Reshaping a nanobody against a protein arginine phosphatase

The surface this nanobody covers is a patch of loops and helices, rich in arginine and set with an exposed tryptophan and isoleucine. It belongs to the low molecular weight protein arginine phosphatase of Candidatus Methanollivieraceae. All structures and binding effects described here are computed, not measured.

Target sequence: MPKSNHKKYKSILIVCSANTCRSPMAEAMLKKMIPDGIEIRSAGVSSIARNGGLMSLDARLALDDDEFYDEFFENFRTTSLRWHRDLIEQSDLILSMTREQKDKVLEFEEAKEKEVFTLKEFVRDDGSYKSSIFEDDISDPFGEDDSSYLRCREEIERCLKKVMEDVT

Starting nanobody: EVKLVESGGGLVQPGGSLRLSCAASGSTSSIDIMGWYRQTPGKQRDLVADILRDGDTEYGDSVKGRFTISRDNTKNTVYLQMNSLKPEDTAVYYCYGVSSSFKEYWGQGTQVTVSS

Computed backbone of the complex, before any changes:
């Protein structure tokens, strides 16, 4: 279980399904919280993840109206982890949005011996956890209304503030 | 259900060419992605190339410029044209399909051997 505030990470990989919504929002927010010293990237682990696609507009709109996020959105392109296993090798810490995605990352040989957690799992205080595996998931807002994207963003942001505290 | 059957594998000299085919049968109207993985002994499967129904393609870095994937939607068949083959391309090549509901289908594989 993750719990150490003393480990210095040089690179963090954030993973979701398609790399169009949850993980780009997380990458953008964490980069704003930690502007240098740690390489922060995101990728999609699903078979539908593509390279060179765009971040979801709904995901951009869930972030603050901010020049940093405008620039991020303009420059961001999706990455498929299945095509870029080198990202796993290059990363010190891998954080997924769901337990299913964590399990898919762990299927790669490159993930052997890597620290791989869900975002919620990583930020738990004492490392002990109770009950449902679904308590560790950040749900996919795709195809839902604007309020679902905002709730997703807020949930991710709460976790990332703890990530920043733990890794800085 | 969908069944995938590969053909076209074989033995070829370095620098040579082969063309793999994979025919899909059954409930094929839902297959959005078709493509190829390969596996060398002692290694995990590597994604080689895939192609969407609309013709959009992706390639692994080690095969870009040498391999070309194409798809005939009327025949439900995907092809992999492999040129400038290297000993490192020796592998079992598996046809792969993904439905619109994200269900995955696999062929049984065809051996490609590149050896002088």
């Amino acid at each position: 279980m993750p719990k150490s505030n003393h480990k210095k990470y040089k690179s963090i990989l954030i993973v979701c399904s398609a790399n169009t919504c949850r993980s780009p929002m997380a990458e953008a927010m964490l980069k704003k919280m930690i502007p240098d010293g740690i390489e922060i990237r995101s990728a999609g682990v699903s078979s539908i993840a593509r390279n060179g696609g765009l971040m979801s507009l709904d995901a951009r709109l869930a972030l603050d109206d901010d020049e940093f996020y405008d620039e991020f959105f303009e420059n961001f392109r999706t990455t498929s982890l299945r095509w870029h296993r080198d990202l796993i090798e290059q990363s010190d810490l891998i954080l997924s949005m769901t337990r299913e995605q964590k399990d898919k990352v762990l299927e790669f040989e490159e993930a052997k011996e890597k620290e791989v957690f869900t975002l919620k799992e990583f930020v738990r205080d004492d490392g002990s956890y109770k009950s449902s595996i679904f308590e560790d998931d950040i749900s996919d807002p795709f195809g839902e209304d604007d309020s679902s994207y905002l709730r997703c963003r807020e949930e991710i942001e709460r976790c990332l503030k703890k990530v920043m505290e733990d890794v800085t | 259900e969908v069944k995938l059957v590969e053909s076209g594998g074989g033995l070829v000299q370095p620098g040579g060419s082969l063309r793999l085919s994979c025919a899909a049968s059954g409930s094929t109207s839902s297959i959005d992605i078709m493509g190829w993985y390969r596996q060398t002994p002692g290694k995990q499967r590597d994604l080689v190339a895939d192609i969407l129904r609309d013709g959009d393609t992706e390639y692994g870095d080690s095969v870009k410029g040498r391999f070309t994937i194409s798809r005939d939607n009327t025949k439900n068949t995907v092809y992999l044209q492999m040129n400038s083959l290297k000993p490192e391309d020796t592998a079992v090549y598996y046809c792969y399909g993904v439905s619109s509901s994200f269900k995955e289908y696999w062929g049984q594989g065809t051996q490609v051997t590149v050896s002088s």

Residues are numbered sequentially along each chain, not by an antibody scheme. The target presents S46, S47, I48, R50 and N51 in loops, and R82, W83, R85, K104, E109 and E110 in helices. The nanobody's framework meets the helices through Y37, Q44, R45, D46 and L47. Its CDR2 gathers D50, L52, D56 and E58 around target R50, while F102 of CDR3 rests on target I48. Each mutant is compared with the parent sequence, meaning the best design so far, and all replacements are in the binder.

1. The complex between the target and the I33P/Y96P mutant is predicted to be far less tight than that of the parent sequence. Binder I33 in CDR1 only grazes target S47 and I48, and Y96 in CDR3 grazes S47 and R82. With the prolines, no reliable binding pose emerges. Since little direct contact is at stake, the trouble may lie in the backbone, where proline restricts rotation and removes a hydrogen bond donor. Both replacements are dropped.

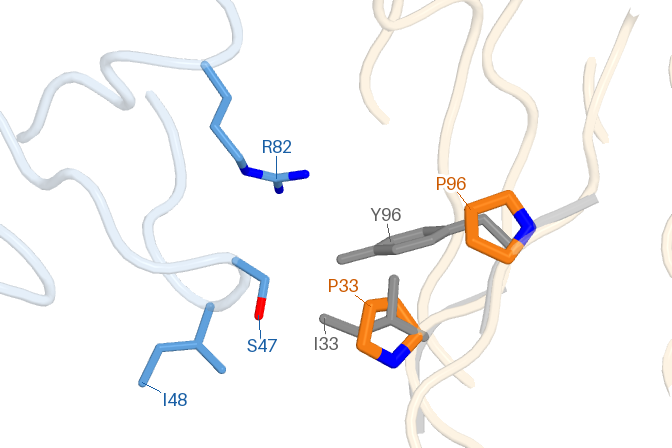
I33P/Y96P laid onto the parent's pose near target S47, I48 and R82, with old side chains gray, new ones orange and target residues blue. Dashes in these pictures mark polar contacts in a single prediction; a bond that most other predictions lack is treated as absent in the text.

2. The binder with E58K/Y96N should bind far less avidly than the parent sequence. Binder E58 lies against target R50, N51 and W83, forming a salt bridge with R50 and a hydrogen bond to the backbone of N51. The mutant cannot be placed with confidence. Lysine would put a positive charge beside the arginine, a plausible cause, although the loss of the Y96 ring may also contribute. Neither replacement is kept.

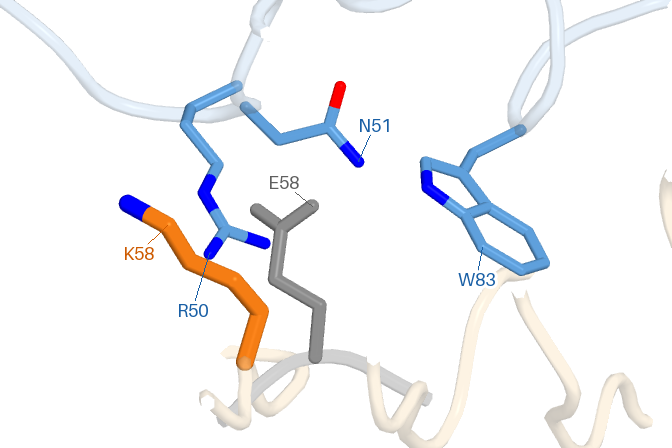
E58K beside target R50, N51 and W83.

3. As I read the prediction, E58Y/V98T is a large loss for binding. Tyrosine avoids the charge repulsion of lysine, but it is bulky and cannot form the salt bridge to target R50. Binder V98 in CDR3 has only a marginal contact with target S47, and threonine is similar in shape. The pose is again uncertain, and I suspect the missing carboxylate more than the threonine. The parent stands.

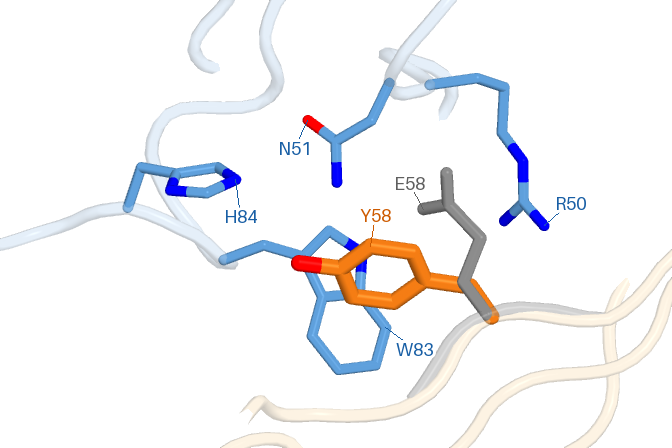
E58Y laid onto the parent's pose, with target R50, N51, W83 and H84.

4. Mutant D32E/D54T is predicted to be affinity-enhancing. Neither position 32 in CDR1 nor position 54 in CDR2 touches the target consistently, before or after, so their contacts do not explain the gain. One replacement lengthens an acidic side chain and the other removes a charge, which might affect how the loops settle. This mutant becomes the parent sequence.

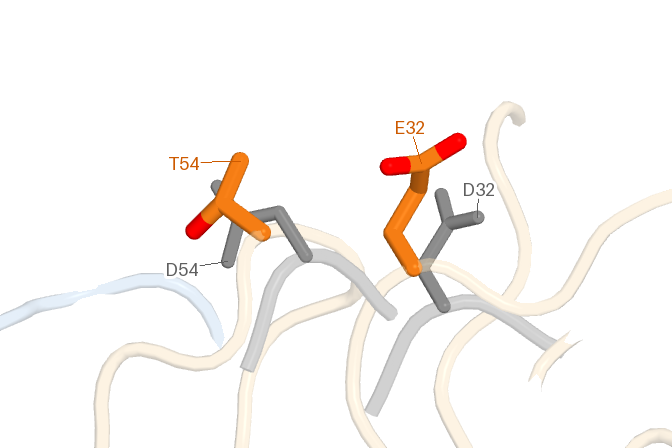
D32E/D54T, with no target residue close enough to be drawn.

5. The model's verdict on D50Y/Y59L/V98A is severely impaired binding. In the current parent, binder D50 forms a salt bridge with target R50, Y59 brushes W83, and V98 sits against S47. The mutant has no dependable pose. Trading a small acid for a large neutral ring removes the ion pair and may crowd the site, while alanine offers S47 less surface. The three effects cannot be separated, and all three replacements are discarded.

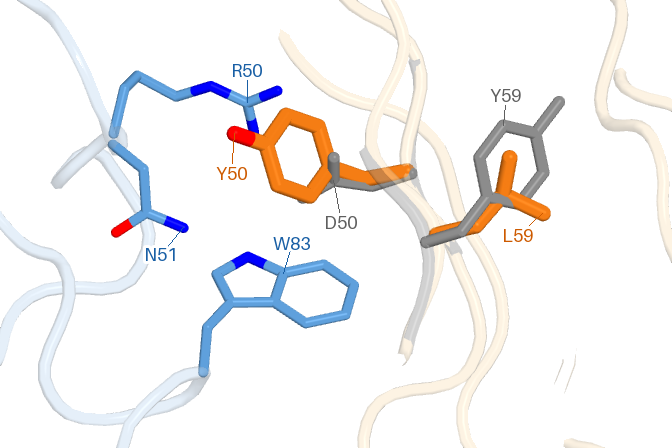
D50Y/Y59L laid onto the parent's pose, with target R50, N51 and W83.

6. Versus the parent sequence, Y59H is predicted to bind about equally well. Histidine at this CDR2 position skims target W83 just as tyrosine does. Neighbouring binder E58 loses its packing against R50 and its hydrogen bond to W83, with no evident cost. Position 59 appears peripheral enough to accept either ring, and the parent keeps its tyrosine.

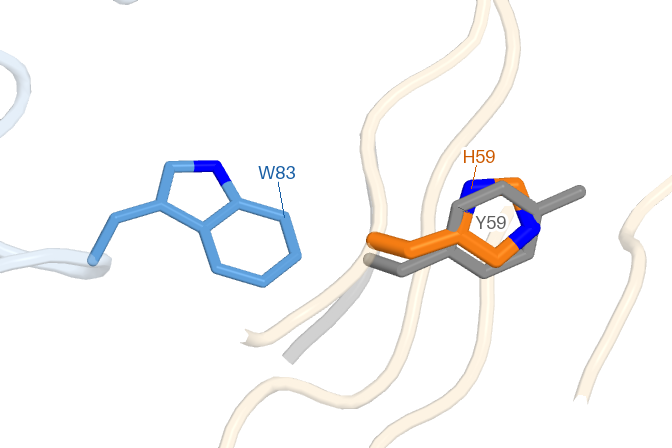
Y59H next to target W83.

7. The D56T/E58R mutant is expected to form a much weaker complex than the parent sequence. Binder D56 is at this stage only at the fringe of target R50, whereas E58 pairs with that arginine and hydrogen bonds to N51 and W83. No convincing pose is found for the mutant. It removes two acids near R50 and adds a positive charge, so an electrostatic mismatch is a reasonable inference. The parent is unchanged.

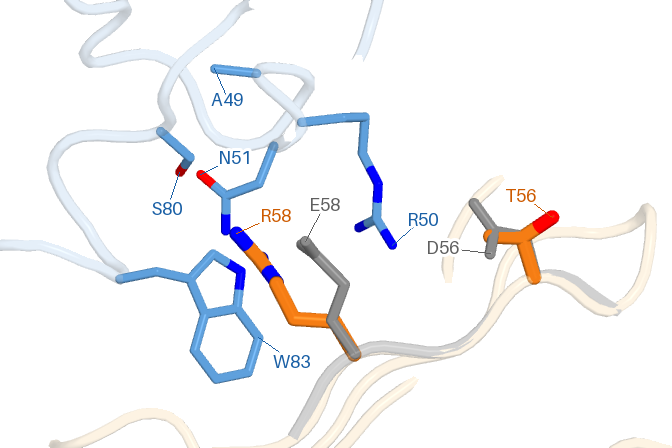
E58R/D56T laid onto the parent's pose, with target A49, R50, N51, S80 and W83.

8. The binder with I33N/E58T/V98L should hold the target far less avidly than the parent sequence. Binder I33, now nestled against target I48, turns polar, and V98 grows larger beside S47. Threonine at 58 is neutral and probably too short to reproduce the glutamate's bonds to R50, N51 and W83. Any of these could account for the unresolved pose, and none is carried forward.

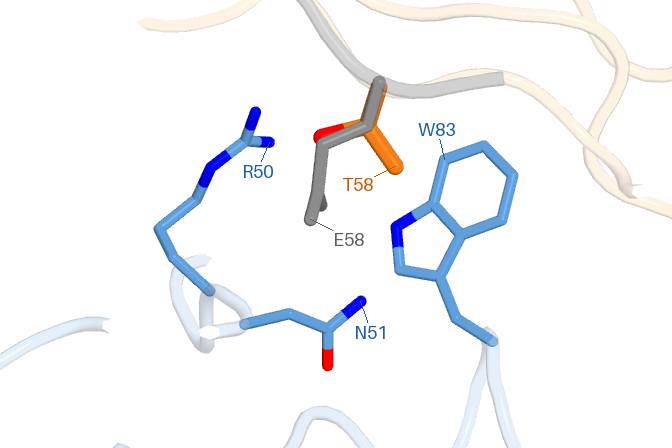
E58T beside target R50, N51 and W83.

9. I read D50L/T57V/V98L as a heavy predicted loss for binding. Leucine is close to aspartate in size but cannot continue binder D50's salt bridge with target R50. Valine removes a hydroxyl from T57, which only just reaches R50, and V98 again gains bulk against S47. The model cannot settle on a pose. Both mutants that remove D50 fare badly, suggesting that its charge matters, but both also alter V98. The parent is retained.

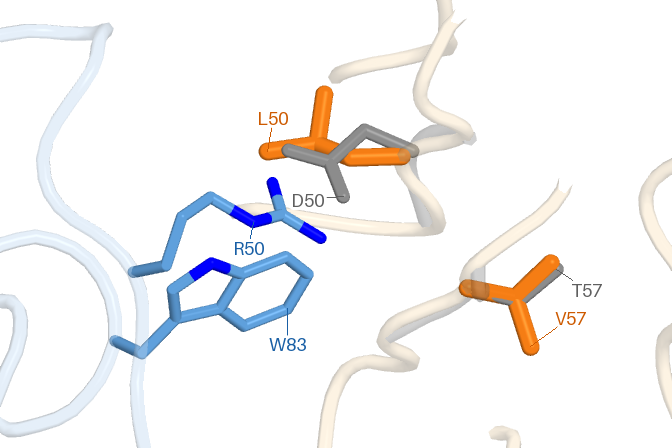
D50L/T57V laid onto the parent's pose, with target R50 and W83.

10. Mutant L52D/E58W is classed by the prediction as strongly affinity-lowering. Binder L52 supplies a nonpolar surface against target R50, and E58 supplies a complementary charge. The mutant puts an acid at 52 and a large ring at 58, and yields no trustworthy pose. An acid somewhere near R50 is apparently not enough, perhaps because salt bridges depend on geometry as well as charge. These replacements are set aside.

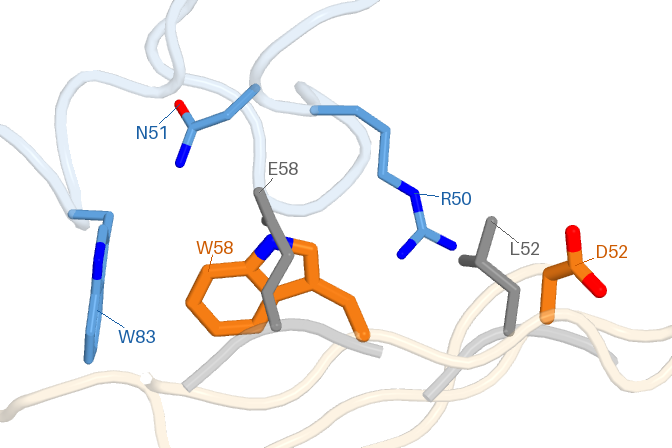
E58W/L52D near target R50, N51 and W83.

11. For I33L, the model reports improved binding. Leucine leans on target I48 as isoleucine does, but it branches one carbon further from the backbone. Elsewhere, binder D50 gains packing and a hydrogen bond with target W83, and D56 forms a salt bridge with R50. This lone replacement earns the credit, possibly because its shape lets CDR2 seat more closely. It joins D32E/D54T in the new parent sequence.

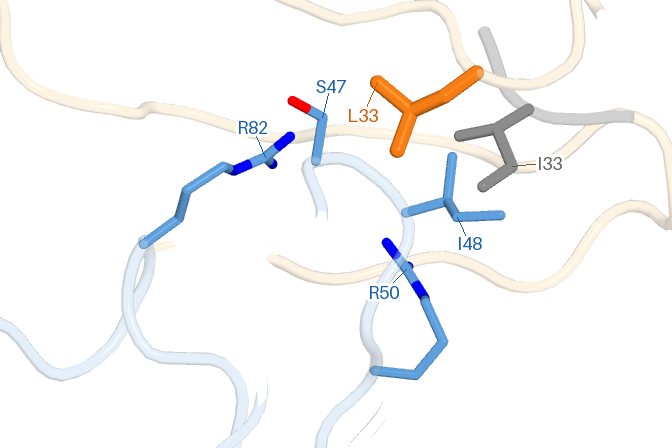
I33L with target S47, I48, R50 and R82.

12. Against the parent sequence, D56N/S101G binds about equally well in the model. Binder position 56 exchanges its salt bridge with target R50 for a hydrogen bond, and position 101 in CDR3 makes no lasting contact as either serine or glycine. The charge at 56 seems dispensable when a similarly sized polar group remains. With no clear gain, the parent stays.

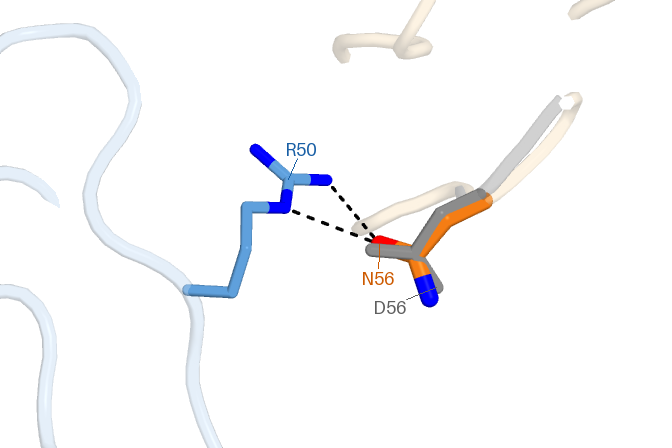
D56N beside target R50.

13. The complex with the S29D/L33I/E58F mutant is computed to be far less tight than the parent's. Binder S29 in CDR1 has no consistent contact, and L33I restores the earlier isoleucine against target I48. Phenylalanine at 58 can make neither the salt bridge to R50 nor the hydrogen bonds to N51. Earlier designs dock well with I33, so the loss of a credible pose points mainly to E58F, though S29D is not ruled out. The mutant is dropped.

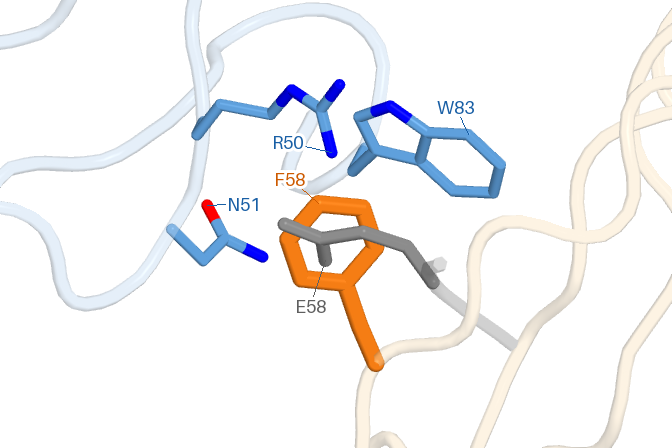
E58F beside target R50, N51 and W83.

14. The binder with D56N/Y59H should bind about as avidly as the parent sequence. Binder N56 again hydrogen bonds to target R50 in place of the salt bridge, and H59 stays at the edge of W83. Packing on target I48 passes from binder L33 to L52, and the two shifts may offset each other. Neither replacement is adopted here.

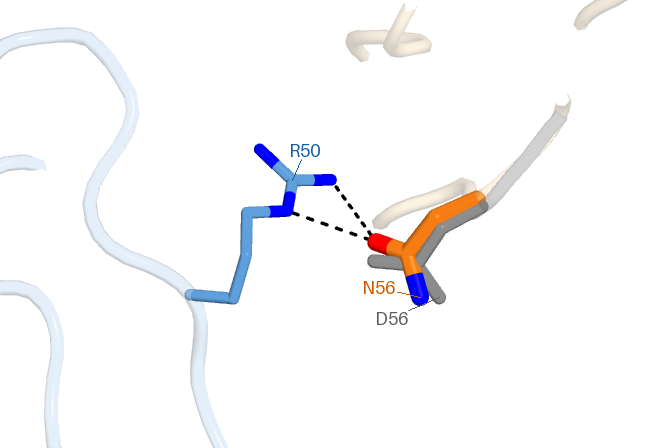
D56N with target R50.

15. On my reading of the model, D56N/T57S/F102L is a gain for binding. Binder N56 replaces the salt bridge with hydrogen bonding to target R50, this time through the backbone too. S57 is as marginal to R50 as T57 is, and L102 takes over the phenylalanine's packing on target I48. Because the other D56N mutants come out level, the benefit may involve T57S, F102L or the combination, but none is tested alone. All three are kept.

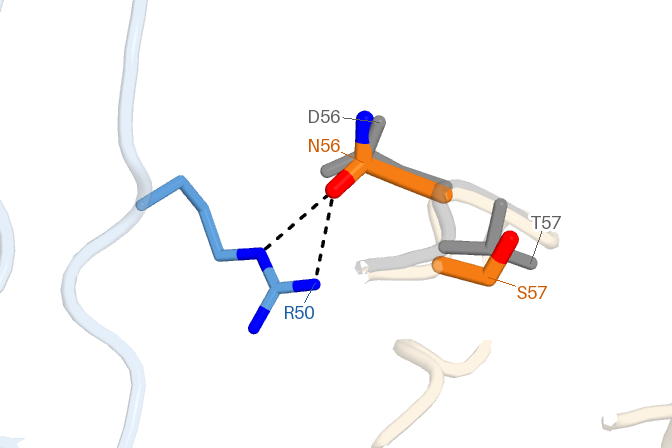
D56N/T57S beside target R50.

This last mutant is the best design overall. It carries D32E/I33L/D54T/D56N/T57S/F102L, has a confidently modelled interface, and is predicted to bind far better than the starting nanobody.

Final nanobody: EVKLVESGGGLVQPGGSLRLSCAASGSTSSIELMGWYRQTPGKQRDLVADILRTGNSEYGDSVKGRFTISRDNTKNTVYLQMNSLKPEDTAVYYCYGVSSSLKEYWGQGTQVTVSS

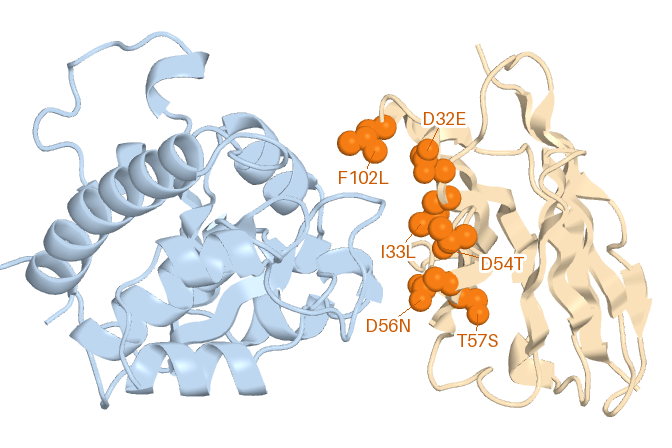
The final complex, with the target pale blue, the binder pale orange and side chains that differ from the start as orange spheres.

For this target, the predictions favor acids at binder positions 50 and 58. D50 pairs with target R50 and R82 and touches W83, while E58 pairs with R50 and engages N51 and W83. Every mutant that replaces either acid does far worse, although each carries other replacements too. Around target R50, the favored design also keeps nonpolar L52 and a small polar residue at 56, which need not be charged.

Target I48 is best matched by nonpolar side chains, here binder L33, V98 and L102, with leucine preferred over isoleucine at 33. Binder Y96 and E104 hydrogen bond to target S47, and E104 pairs with target K104. Framework residues Y37, Q44, D46 and L47 cover target R82, W83, R85 and E110, but no mutant tests them. The predictions argue against basic, aromatic or short neutral residues at 58, hydrophobic ones at 50, and the pair of prolines at 33 and 96. They favor conservative changes around an intact acidic centre.